Nanobody mutations against a periplasmic heavy metal sensor

The nanobody covers a mostly helical surface of the periplasmic heavy metal sensor from Acidipila sp. EB88, where methionines lie among arginines, histidines and acidic side chains. All structures here are computed, and every change in binding is a model's prediction, with nothing measured.

Target sequence, possibly one domain of the protein: MSPDRELEHLTKALNLSSDQQAQIKPILQDRQTQMMQIHEDTSTARPDKMAKMKSLDEASNSKLEAVLTADQKPKYEKMIADRKARMQEMRESHQNGGDAQPQ

Starting nanobody: QVQLQESGGGLVQAGGSLRLSCAASGTDVLILVMGWYRQAPGKEREFVAAIDDFFSAEYADSVKGRFTISRDNAKNTVYLQMNSLKPEDTAVYYCAVFAVDIDTQKTRLYWGQGTQVTVSS

Here is the predicted structure of the unmutated complex.
Amino acid sequence: MSPDRELEHLTKALNLSSDQQAQIKPILQDRQTQMMQIHEDTSTARPDKMAKMKSLDEASNSKLEAVLTADQKPKYEKMIADRKARMQEMRESHQNGGDAQPQ
Amino acid sequence: QVQLQESGGGLVQAGGSLRLSCAASGTDVLILVMGWYRQAPGKEREFVAAIDDFFSAEYADSVKGRFTISRDNAKNTVYLQMNSLKPEDTAVYYCAVFAVDIDTQKTRLYWGQGTQVTVSS
């Protein structure tokens, strides 16, 4: 999704100041741009794309944490961990079917 | 809240192909993981494939090598390319999305209405 939506989420979750928002916005925009470039590159094999995505993620998180206060950093790290767990949670939700719960 | 619009289901002969699409829309949400489940009559709903916002994909063993999931982050749309279809792939296919509600900070799994895929022998 958009860097603006992610910034809005981070601002509310971490109570970001206006100065922090201004510094984080370009970090998120750059990550999105590079992520799309890696994804759309037809000359790179999938394992190499995954390695580049991991490196981009790690570099972007480091830049973002450099803007955060000591109190904000552990909250952000928990958000990262929770987002990475969402894939596993999606796999585990297969048992919610069988009747009309799709909405 | 998130609304999901699925398309692309239908009837196909064994060995054929179909492409499912699911467009997600909503206000005040950040979409994290998009995926597909399926449910055959009398069976539990089962995971098929999912893809996160960094384009990392996971597949059920039964579809690996035959199905490919992809997403278009600009359109908030997930696709499932289904090749080498078998009669046992016959099911209602459901789009599913994990999204965080920005106002409440709560993450929820949202479901589409489903689209029928029927593979004839």
């Amino acid at each position: 999704m958009s860097p603006d939506r992610e910034l809005e989420h981070l601002t509310k979750a971490l109570n970001l100041s206006s100065d922090q928002q201004a510094q984080i916005k370009p970090i998120l925009q750059d990550r999105q741009t590079q992520m799309m470039q890696i994804h759309e590159d037809t000359s790179t094999a999938r394992p190499d794309k995954m390695a580049k995505m991991k490196s981009l993620d790690e570099a972007s998180n480091s830049k973002l944490e450099a803007v955060l206060t000591a109190d904000q950093k552990p909250k952000y790290e928990k958000m990262i961990a929770d987002r990475k767990a969402r894939m596993q949670e999606m796999r585990e939700s297969h048992q919610n079917g069988g009747d009309a719960q799709p909405q | 809240q998130v609304q999901l619009q699925e398309s692309g289901g239908g009837l196909v002969q064994a060995g054929g192909s179909l492409r499912l699409s699911c467009a997600a829309s909503g206000t005040d949400v950040l979409i994290l993981v998009m995926g597909w489940y399926r449910q055959a009559p009398g069976k539990e709903r089962e995971f098929v494939a999912a893809i996160d916002d960094f384009f990392s994909a996971e597949y059920a063993d039964s579809v690996k090598g035959r199905f490919t999931i992809s997403r278009d982050n600009a359109k908030n749309t997930v696709y499932l390319q289904m090749n080498s279809l078998k009669p046992e792939d016959t099911a209602v296919y459901y789009c599913a999305v994990f999204a965080v509600d920005i106002d409440t900070q709560k993450t929820r799994l949202y479901w589409g209405q489903g689209t029928q895929v029927t593979v004839s022998s």

Numbering is sequential along each chain, with no antibody scheme. At the start, CDR1 and CDR3 reach the target's N-terminal helix around H9, CDR2 lies against its middle stretch around M35, and all three loops join the framework in covering its R83 to R91 segment. Mutations are always in the binder. Each mutant is built on and compared with the parent sequence, meaning the best design so far.

1. F98L and D103N change CDR3, where F98 rests on target R86, E89 and M90, and D103 forms a salt bridge with target K12. With both in place, the binder is predicted to bind about as well as before, and the parent sequence stays. L98 keeps target R86 and E89 but loses M90, while N103 hydrogen bonds to K12. Neither the ring nor the charge seems essential here.

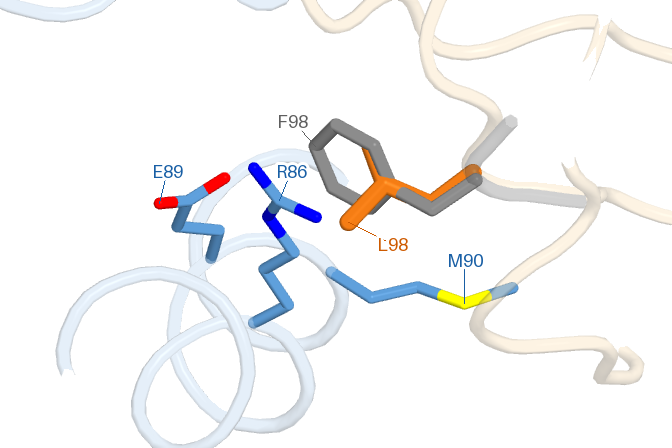
F98L beside target R86, E89 and M90, with the old side chain gray, the new one orange and target residues blue. In every panel, a dashed line is a polar contact in that particular model; the text follows the consensus of the predictions, so the two can differ.

2. D52Y in CDR2 and V100I in CDR3 enlarge residues that touch target M87 and H9, respectively. The prediction is a regression from the parent sequence. Y52 adds target R91 and I100 stays on H9, but binder Y37 loses its packing and backbone hydrogen bond to target M90. The added bulk may unseat the framework from that helix.

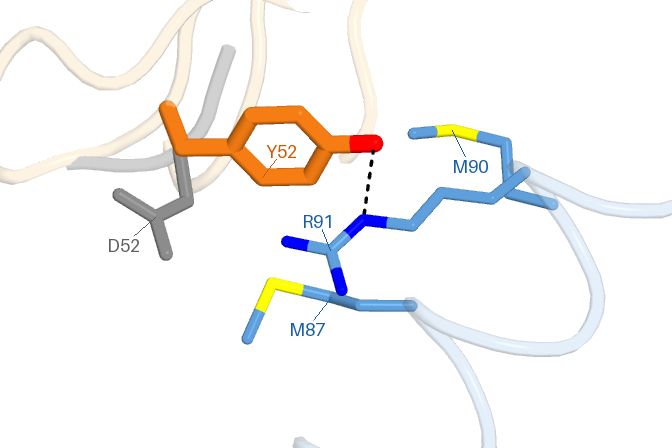
D52Y with target M87, M90 and R91.

3. G35R replaces a CDR1 glycine that grazes target M90, and D52N neutralizes the aspartate on target M87. This mutant is predicted to be a far weaker binder. The pose shifts: R35 reaches target M90 and H94, N52 has no steady contact, and binder V33 loses target R86 and M90. Arginine probably needs more room than the glycine leaves, though D52N may share the cost.

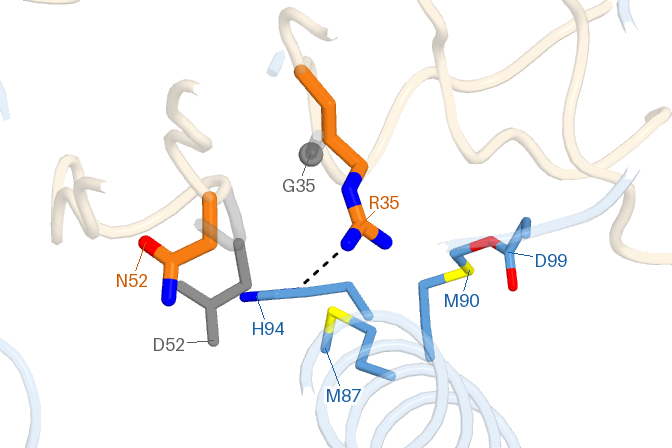
G35R and D52N with target M87, M90, H94 and D99.

4. F55V shrinks the CDR2 residue lying across target M35, M36, H39 and M53, and I102P alters the CDR3 residue on target R5, E8 and H9. The modelled interface is far less stable. No reliable pose emerges, so new contacts cannot be read. Valine could leave the methionine patch uncovered, and proline could distort CDR3.

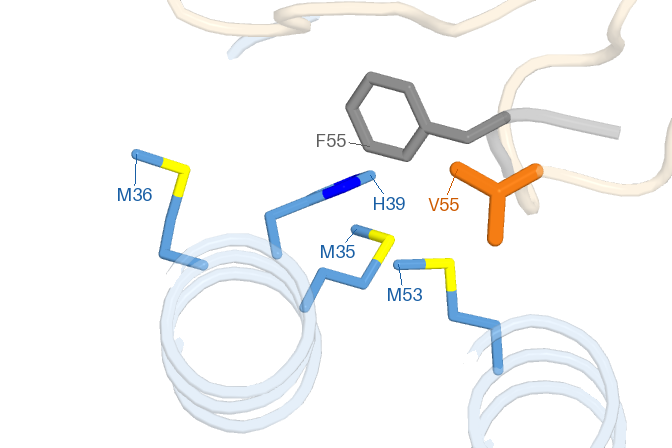
F55V with target M35, M36, H39 and M53.

5. M34F changes a CDR1 residue at the fringe of target M90, and V100H changes the valine against target H9. With these in place, the binder is expected to bind far worse. F34 remains peripheral and H100 still meets target H9, while binder Q105 loses its hydrogen bond there. These modest changes hardly explain the drop, though position 34 usually faces the nanobody core, where a ring may fit poorly.

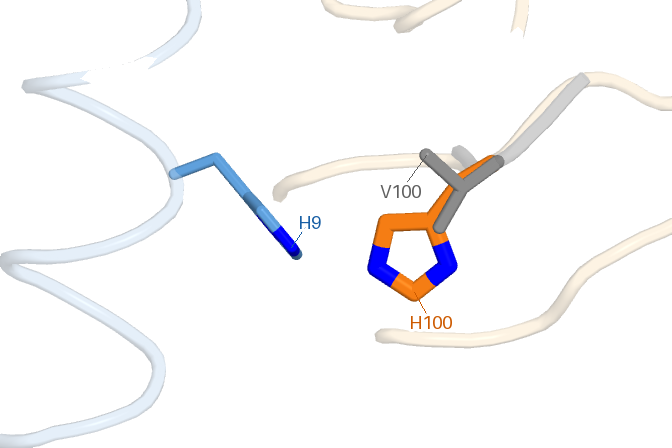
V100H with target H9.

6. D28H removes a CDR1 negative charge near the similarly charged target E8, and I51L changes a CDR2 residue that only brushes target M87. The computed result is essentially no change from the parent sequence, which is kept. H28 grazes target R5 and E8, and L51 stays marginal. The repulsion was probably too peripheral to matter much.

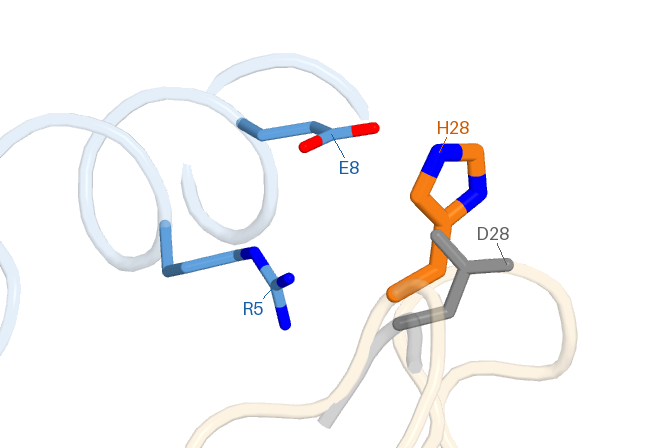
D28H with target R5 and E8.

7. F54V and E58V both alter CDR2, where F54 covers target R31, M35 and D57, and E58 touches target M87 and pairs with R91. The mutant is predicted to bind more weakly than the parent sequence. V54 retains only target M35, and V58 only M87. Reduced packing and the missing salt bridge are both plausible causes.

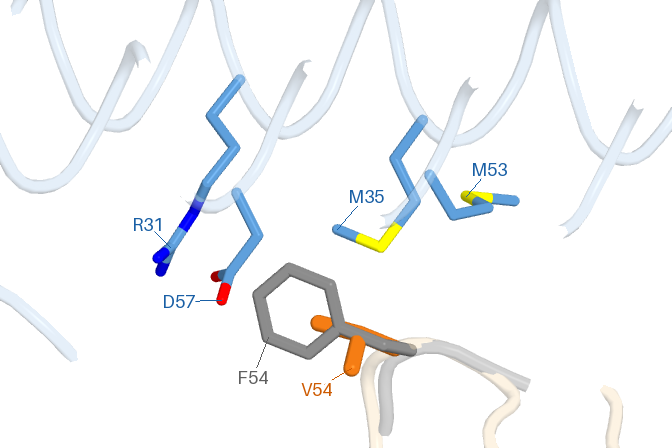
F54V with target R31, M35, M53 and D57.

8. F54L revisits the ring on target R31, M35 and D57, while S56Y replaces a CDR2 serine that scarcely reaches target M87. The interface is predicted to be more stable, and this mutant becomes the parent sequence. L54 lies against target R31 and R83. Y56 packs on target M35, M50 and M53 and hydrogen bonds to D57 and the M53 backbone, while the backbone of binder A57 bonds to target R46. Tyrosine suits this spot, offering a ring to the methionines and a hydroxyl to polar partners, but its effect cannot be separated from that of F54L.

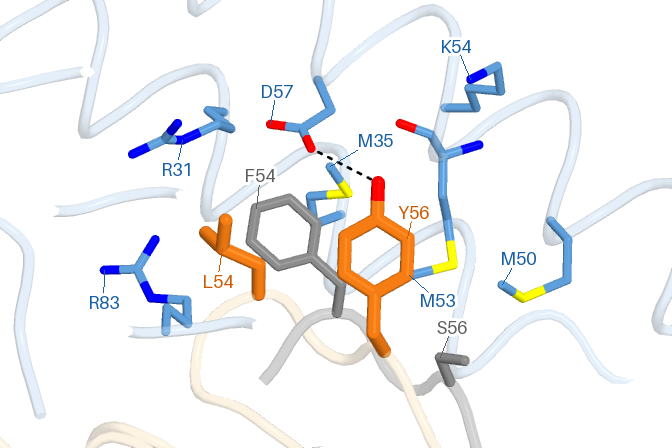
F54L and S56Y with target R31, M35, M50, M53, D57 and R83.

9. D103E lengthens the CDR3 acid paired with target K12, and K106Y changes a residue with no steady target contact. With both in place, predicted binding is about the same, so neither is carried forward. E103 keeps the salt bridge, and Y106 finds no lasting partner. A flexible lysine can presumably accommodate either acid.

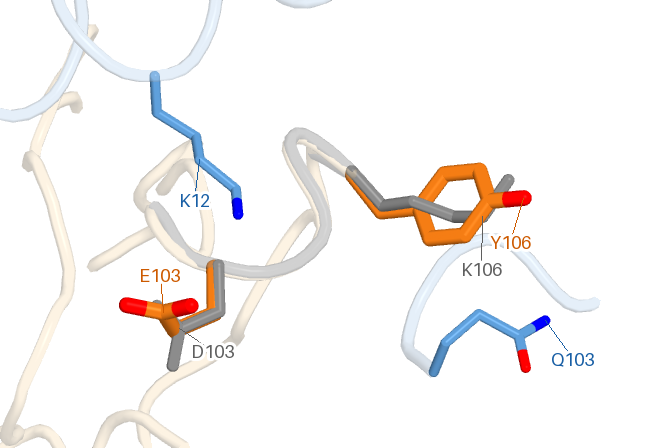
D103E and K106Y with target K12 and Q103.

10. L30Y changes the CDR1 leucine on target M1, R5 and H9, and L109I changes a CDR3 residue that skims target A100. The prediction is an improvement, making this the new parent sequence. Y30 packs on target R5, E6 and H9, and binder L32 gains target R83 and R86, although binder D103 loses its salt bridge. Since I109 makes no steady contact, the likelier contributor is tyrosine, whose flat ring suits arginine and histidine neighbours.

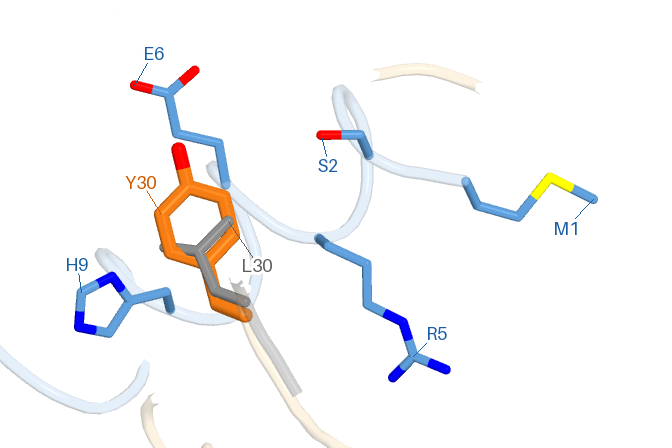
L30Y with target M1, S2, R5, E6 and H9.

11. I102N and Q105L swap polarity in CDR3, where I102 rests on target R5, E8 and H9, and Q105 hydrogen bonds to H9 and touches K12 and A13. In predicted binding, this mutant is about level with the parent sequence, which stays. N102 now hydrogen bonds to target H9, L105 keeps A13, and binder D28 pairs with target K12. The new polar contacts may offset the lost packing.

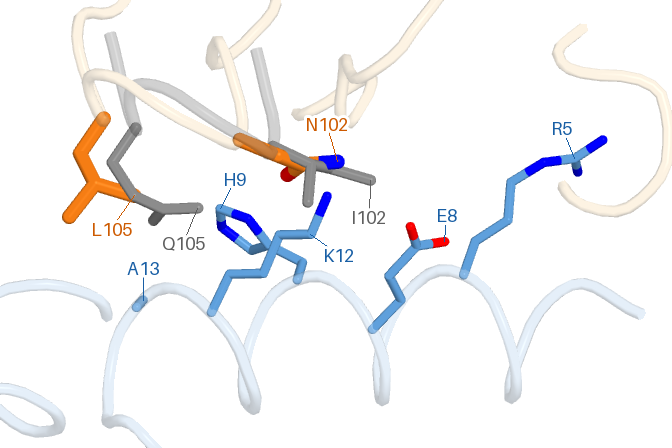
I102N and Q105L with target R5, E8, H9, K12 and A13.

12. Y30N removes the ring on target R5, E6 and H9, and Y110I changes a CDR3 residue without steady contact. The computed interface is far less stable. N30 touches target M1 and hydrogen bonds to R5 but leaves E6 and H9, and binder F47 and A50 lose target M90. A small amide seems a poor substitute for broad packing, although I110, still out of contact, could affect the loop's shape.

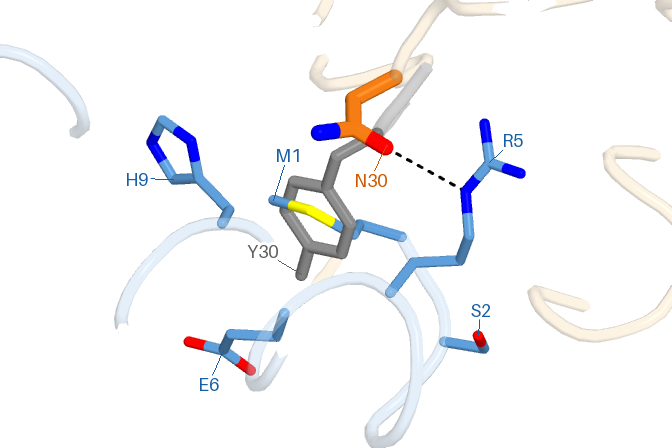
Y30N with target M1, S2, R5, E6 and H9.

13. L54G strips the side chain lying on target R31 and R83, and Q105K puts a positive charge on the residue contacting target H9, K12 and A13. With these mutations, the binder is predicted to bind far worse. Both new residues make only glancing contact, and binder I51 and I69 lose target H39. Glycine probably leaves a gap and loosens CDR2, while lysine may be repelled by target K12.

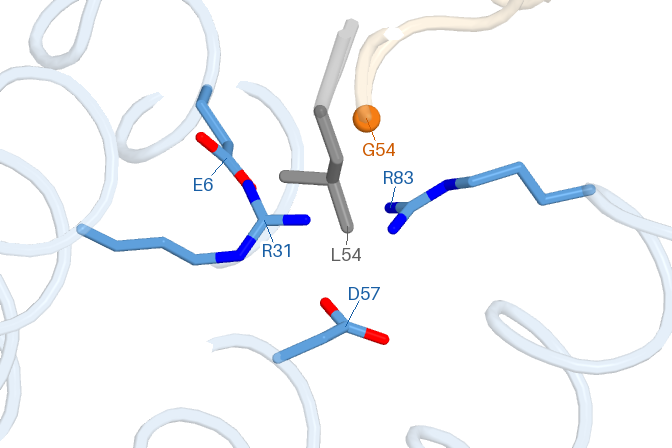
L54G with target E6, R31, D57 and R83.

14. G26F and G35R replace CDR1 glycines that lie just within reach of target R5 and M90, respectively. The model predicts a large regression from the parent sequence. It finds no dependable pose to inspect. Both mutants carrying G35R fare very badly, which suggests crowding near target M90, though each has a second mutation.

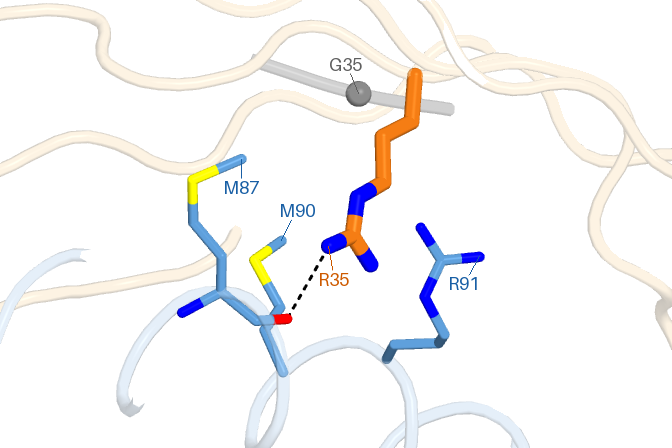
G35R with target M87, M90 and R91.

15. L54V shortens the leucine on target R31 and R83, and F55W enlarges the ring on target M35, M36 and H39. The mutant is expected to be a weaker binder. V54 keeps its partners, but W55 loses target M36, and binder Y56 loses target M50 and its bond to the M53 backbone. Resizing these neighbours may pull the tyrosine out of position.

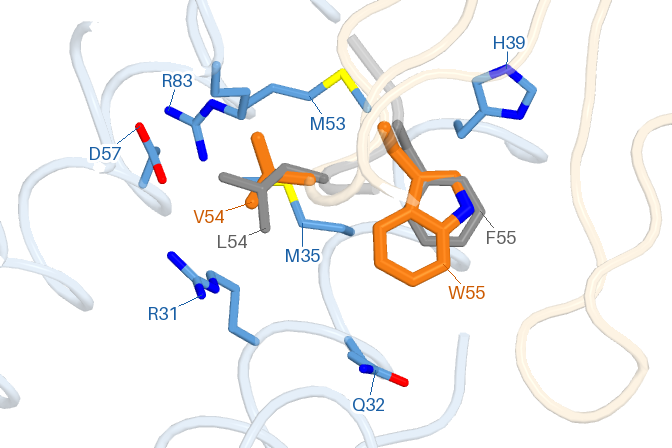
F55W and L54V with target R31, M35, H39, M53 and R83.

16. Y30L restores leucine where tyrosine covers target R5, E6 and H9, and F98Y adds a hydroxyl to the ring on target R86, E89 and M90. The interface is predicted to be less stable. Both keep their partners and Y98 gains a hydrogen bond to target E89, but binder L32 loses target R83 and R86. Those contacts arrived with Y30, suggesting that it helps seat CDR1, though F98Y may also carry a cost.

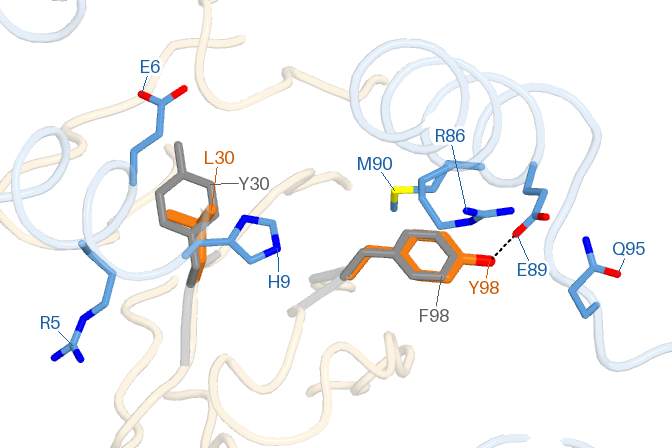
F98Y and Y30L with target R5, E6, H9, R86, E89 and M90.

17. L32W enlarges the CDR1 residue on target R83 and R86, and Y59R changes a CDR2 residue at the edge of target R46 and R91. With both in place, the binder is modelled as binding worse. W32 keeps its partners, but binder V33 loses target R86, and R59 sits close to target R46. Crowding and repulsion between the arginines could each contribute.

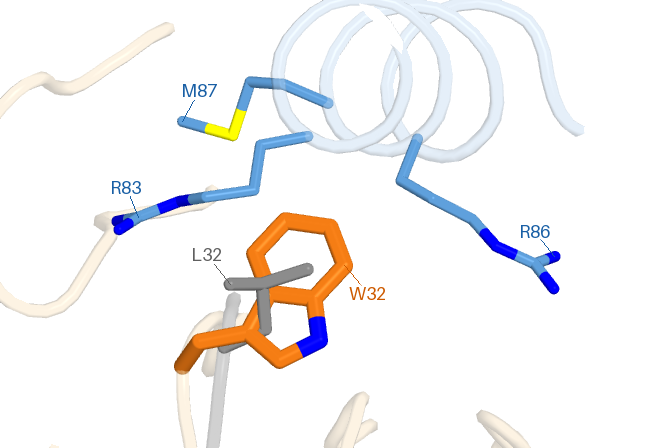
L32W with target R83, R86 and M87.

18. D28Y changes a residue that grazes target R5, and F55S removes the ring on target M35, M36 and H39. The computed outcome is a step back from the parent sequence. Y28 stays peripheral, while S55 hydrogen bonds to target H39 but gives up the methionines. That bond probably cannot replace the hydrophobic cover.

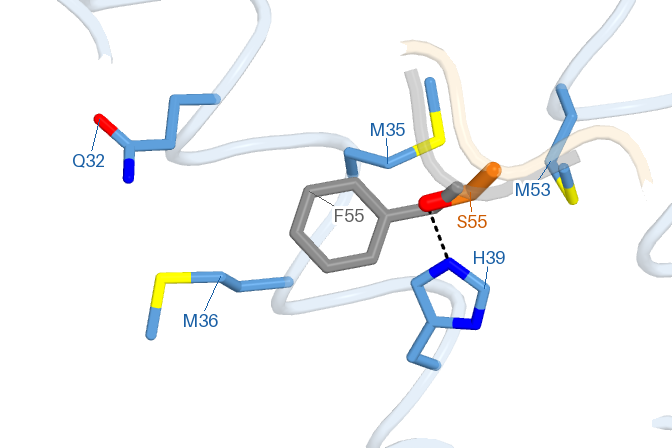
F55S with target Q32, M35, M36, H39 and M53.

19. D53E lengthens the CDR2 acid that pairs with target R83 and sits near target E6, and R108D reverses a CDR3 charge with no steady contact. This mutant is predicted to be weaker than the parent sequence. E53 keeps the salt bridge and D108 finds no partner, while binder L32 loses target R83 and binder A50 loses target M90. The contacts offer no clear cause.

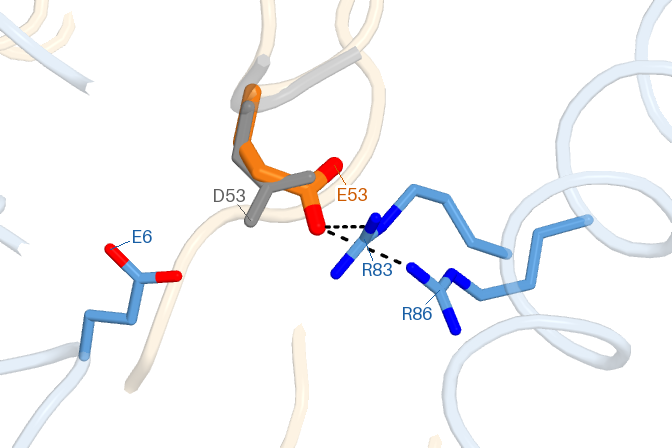
D53E with target E6, R83 and R86.

The best design is mutant 10, carrying L30Y, F54L, S56Y and L109I. Its modelled interface is confident, and it is predicted to bind far better than the starting nanobody.

Final sequence: QVQLQESGGGLVQAGGSLRLSCAASGTDVYILVMGWYRQAPGKEREFVAAIDDLFYAEYADSVKGRFTISRDNAKNTVYLQMNSLKPEDTAVYYCAVFAVDIDTQKTRIYWGQGTQVTVSS

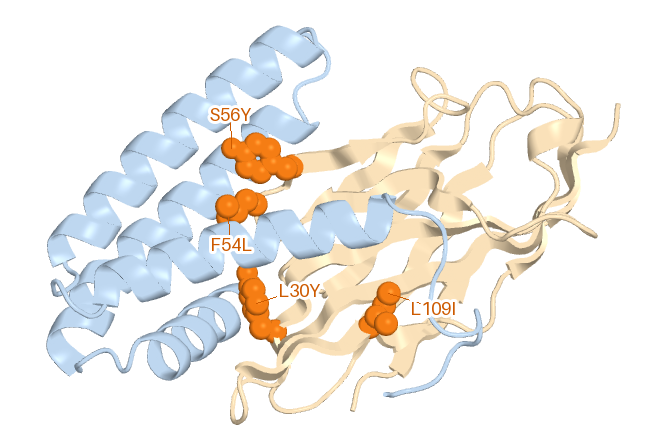
The final complex, with the target pale blue, the binder pale orange and side chains that differ from the start as orange spheres.

Because the mutations come in pairs, preferences at single positions remain inferences. The predictions favor a binder that covers the target's central methionines through CDR2: phenylalanine at 55 on target M35, M36 and H39, and tyrosine at 56 on target M50 and M53, hydrogen bonding to D57. Beside them, they favor leucine at 54 against target R31 and R83. On the N-terminal helix, they favor tyrosine at binder position 30 across target R5, E6 and H9, with valine kept at 100.

Along target R83 to R91, the favored design retains hydrophobic packing from binder L32, V33, F47, A50 and F98, the backbone hydrogen bond from Y37, and acids at 53 and 58 to meet the arginines. Binder positions 28, 103 and 106 appear tolerant, and 102 and 105 accept a joint swap of polarity. The predictions argue against added bulk at binder positions 32, 34, 35 and 52, small side chains at 30, 54 and 55, tryptophan at 55, proline at 102, and positive charges near target K12 or R46. They give little support to gaining a hydrogen bond at the expense of broad packing.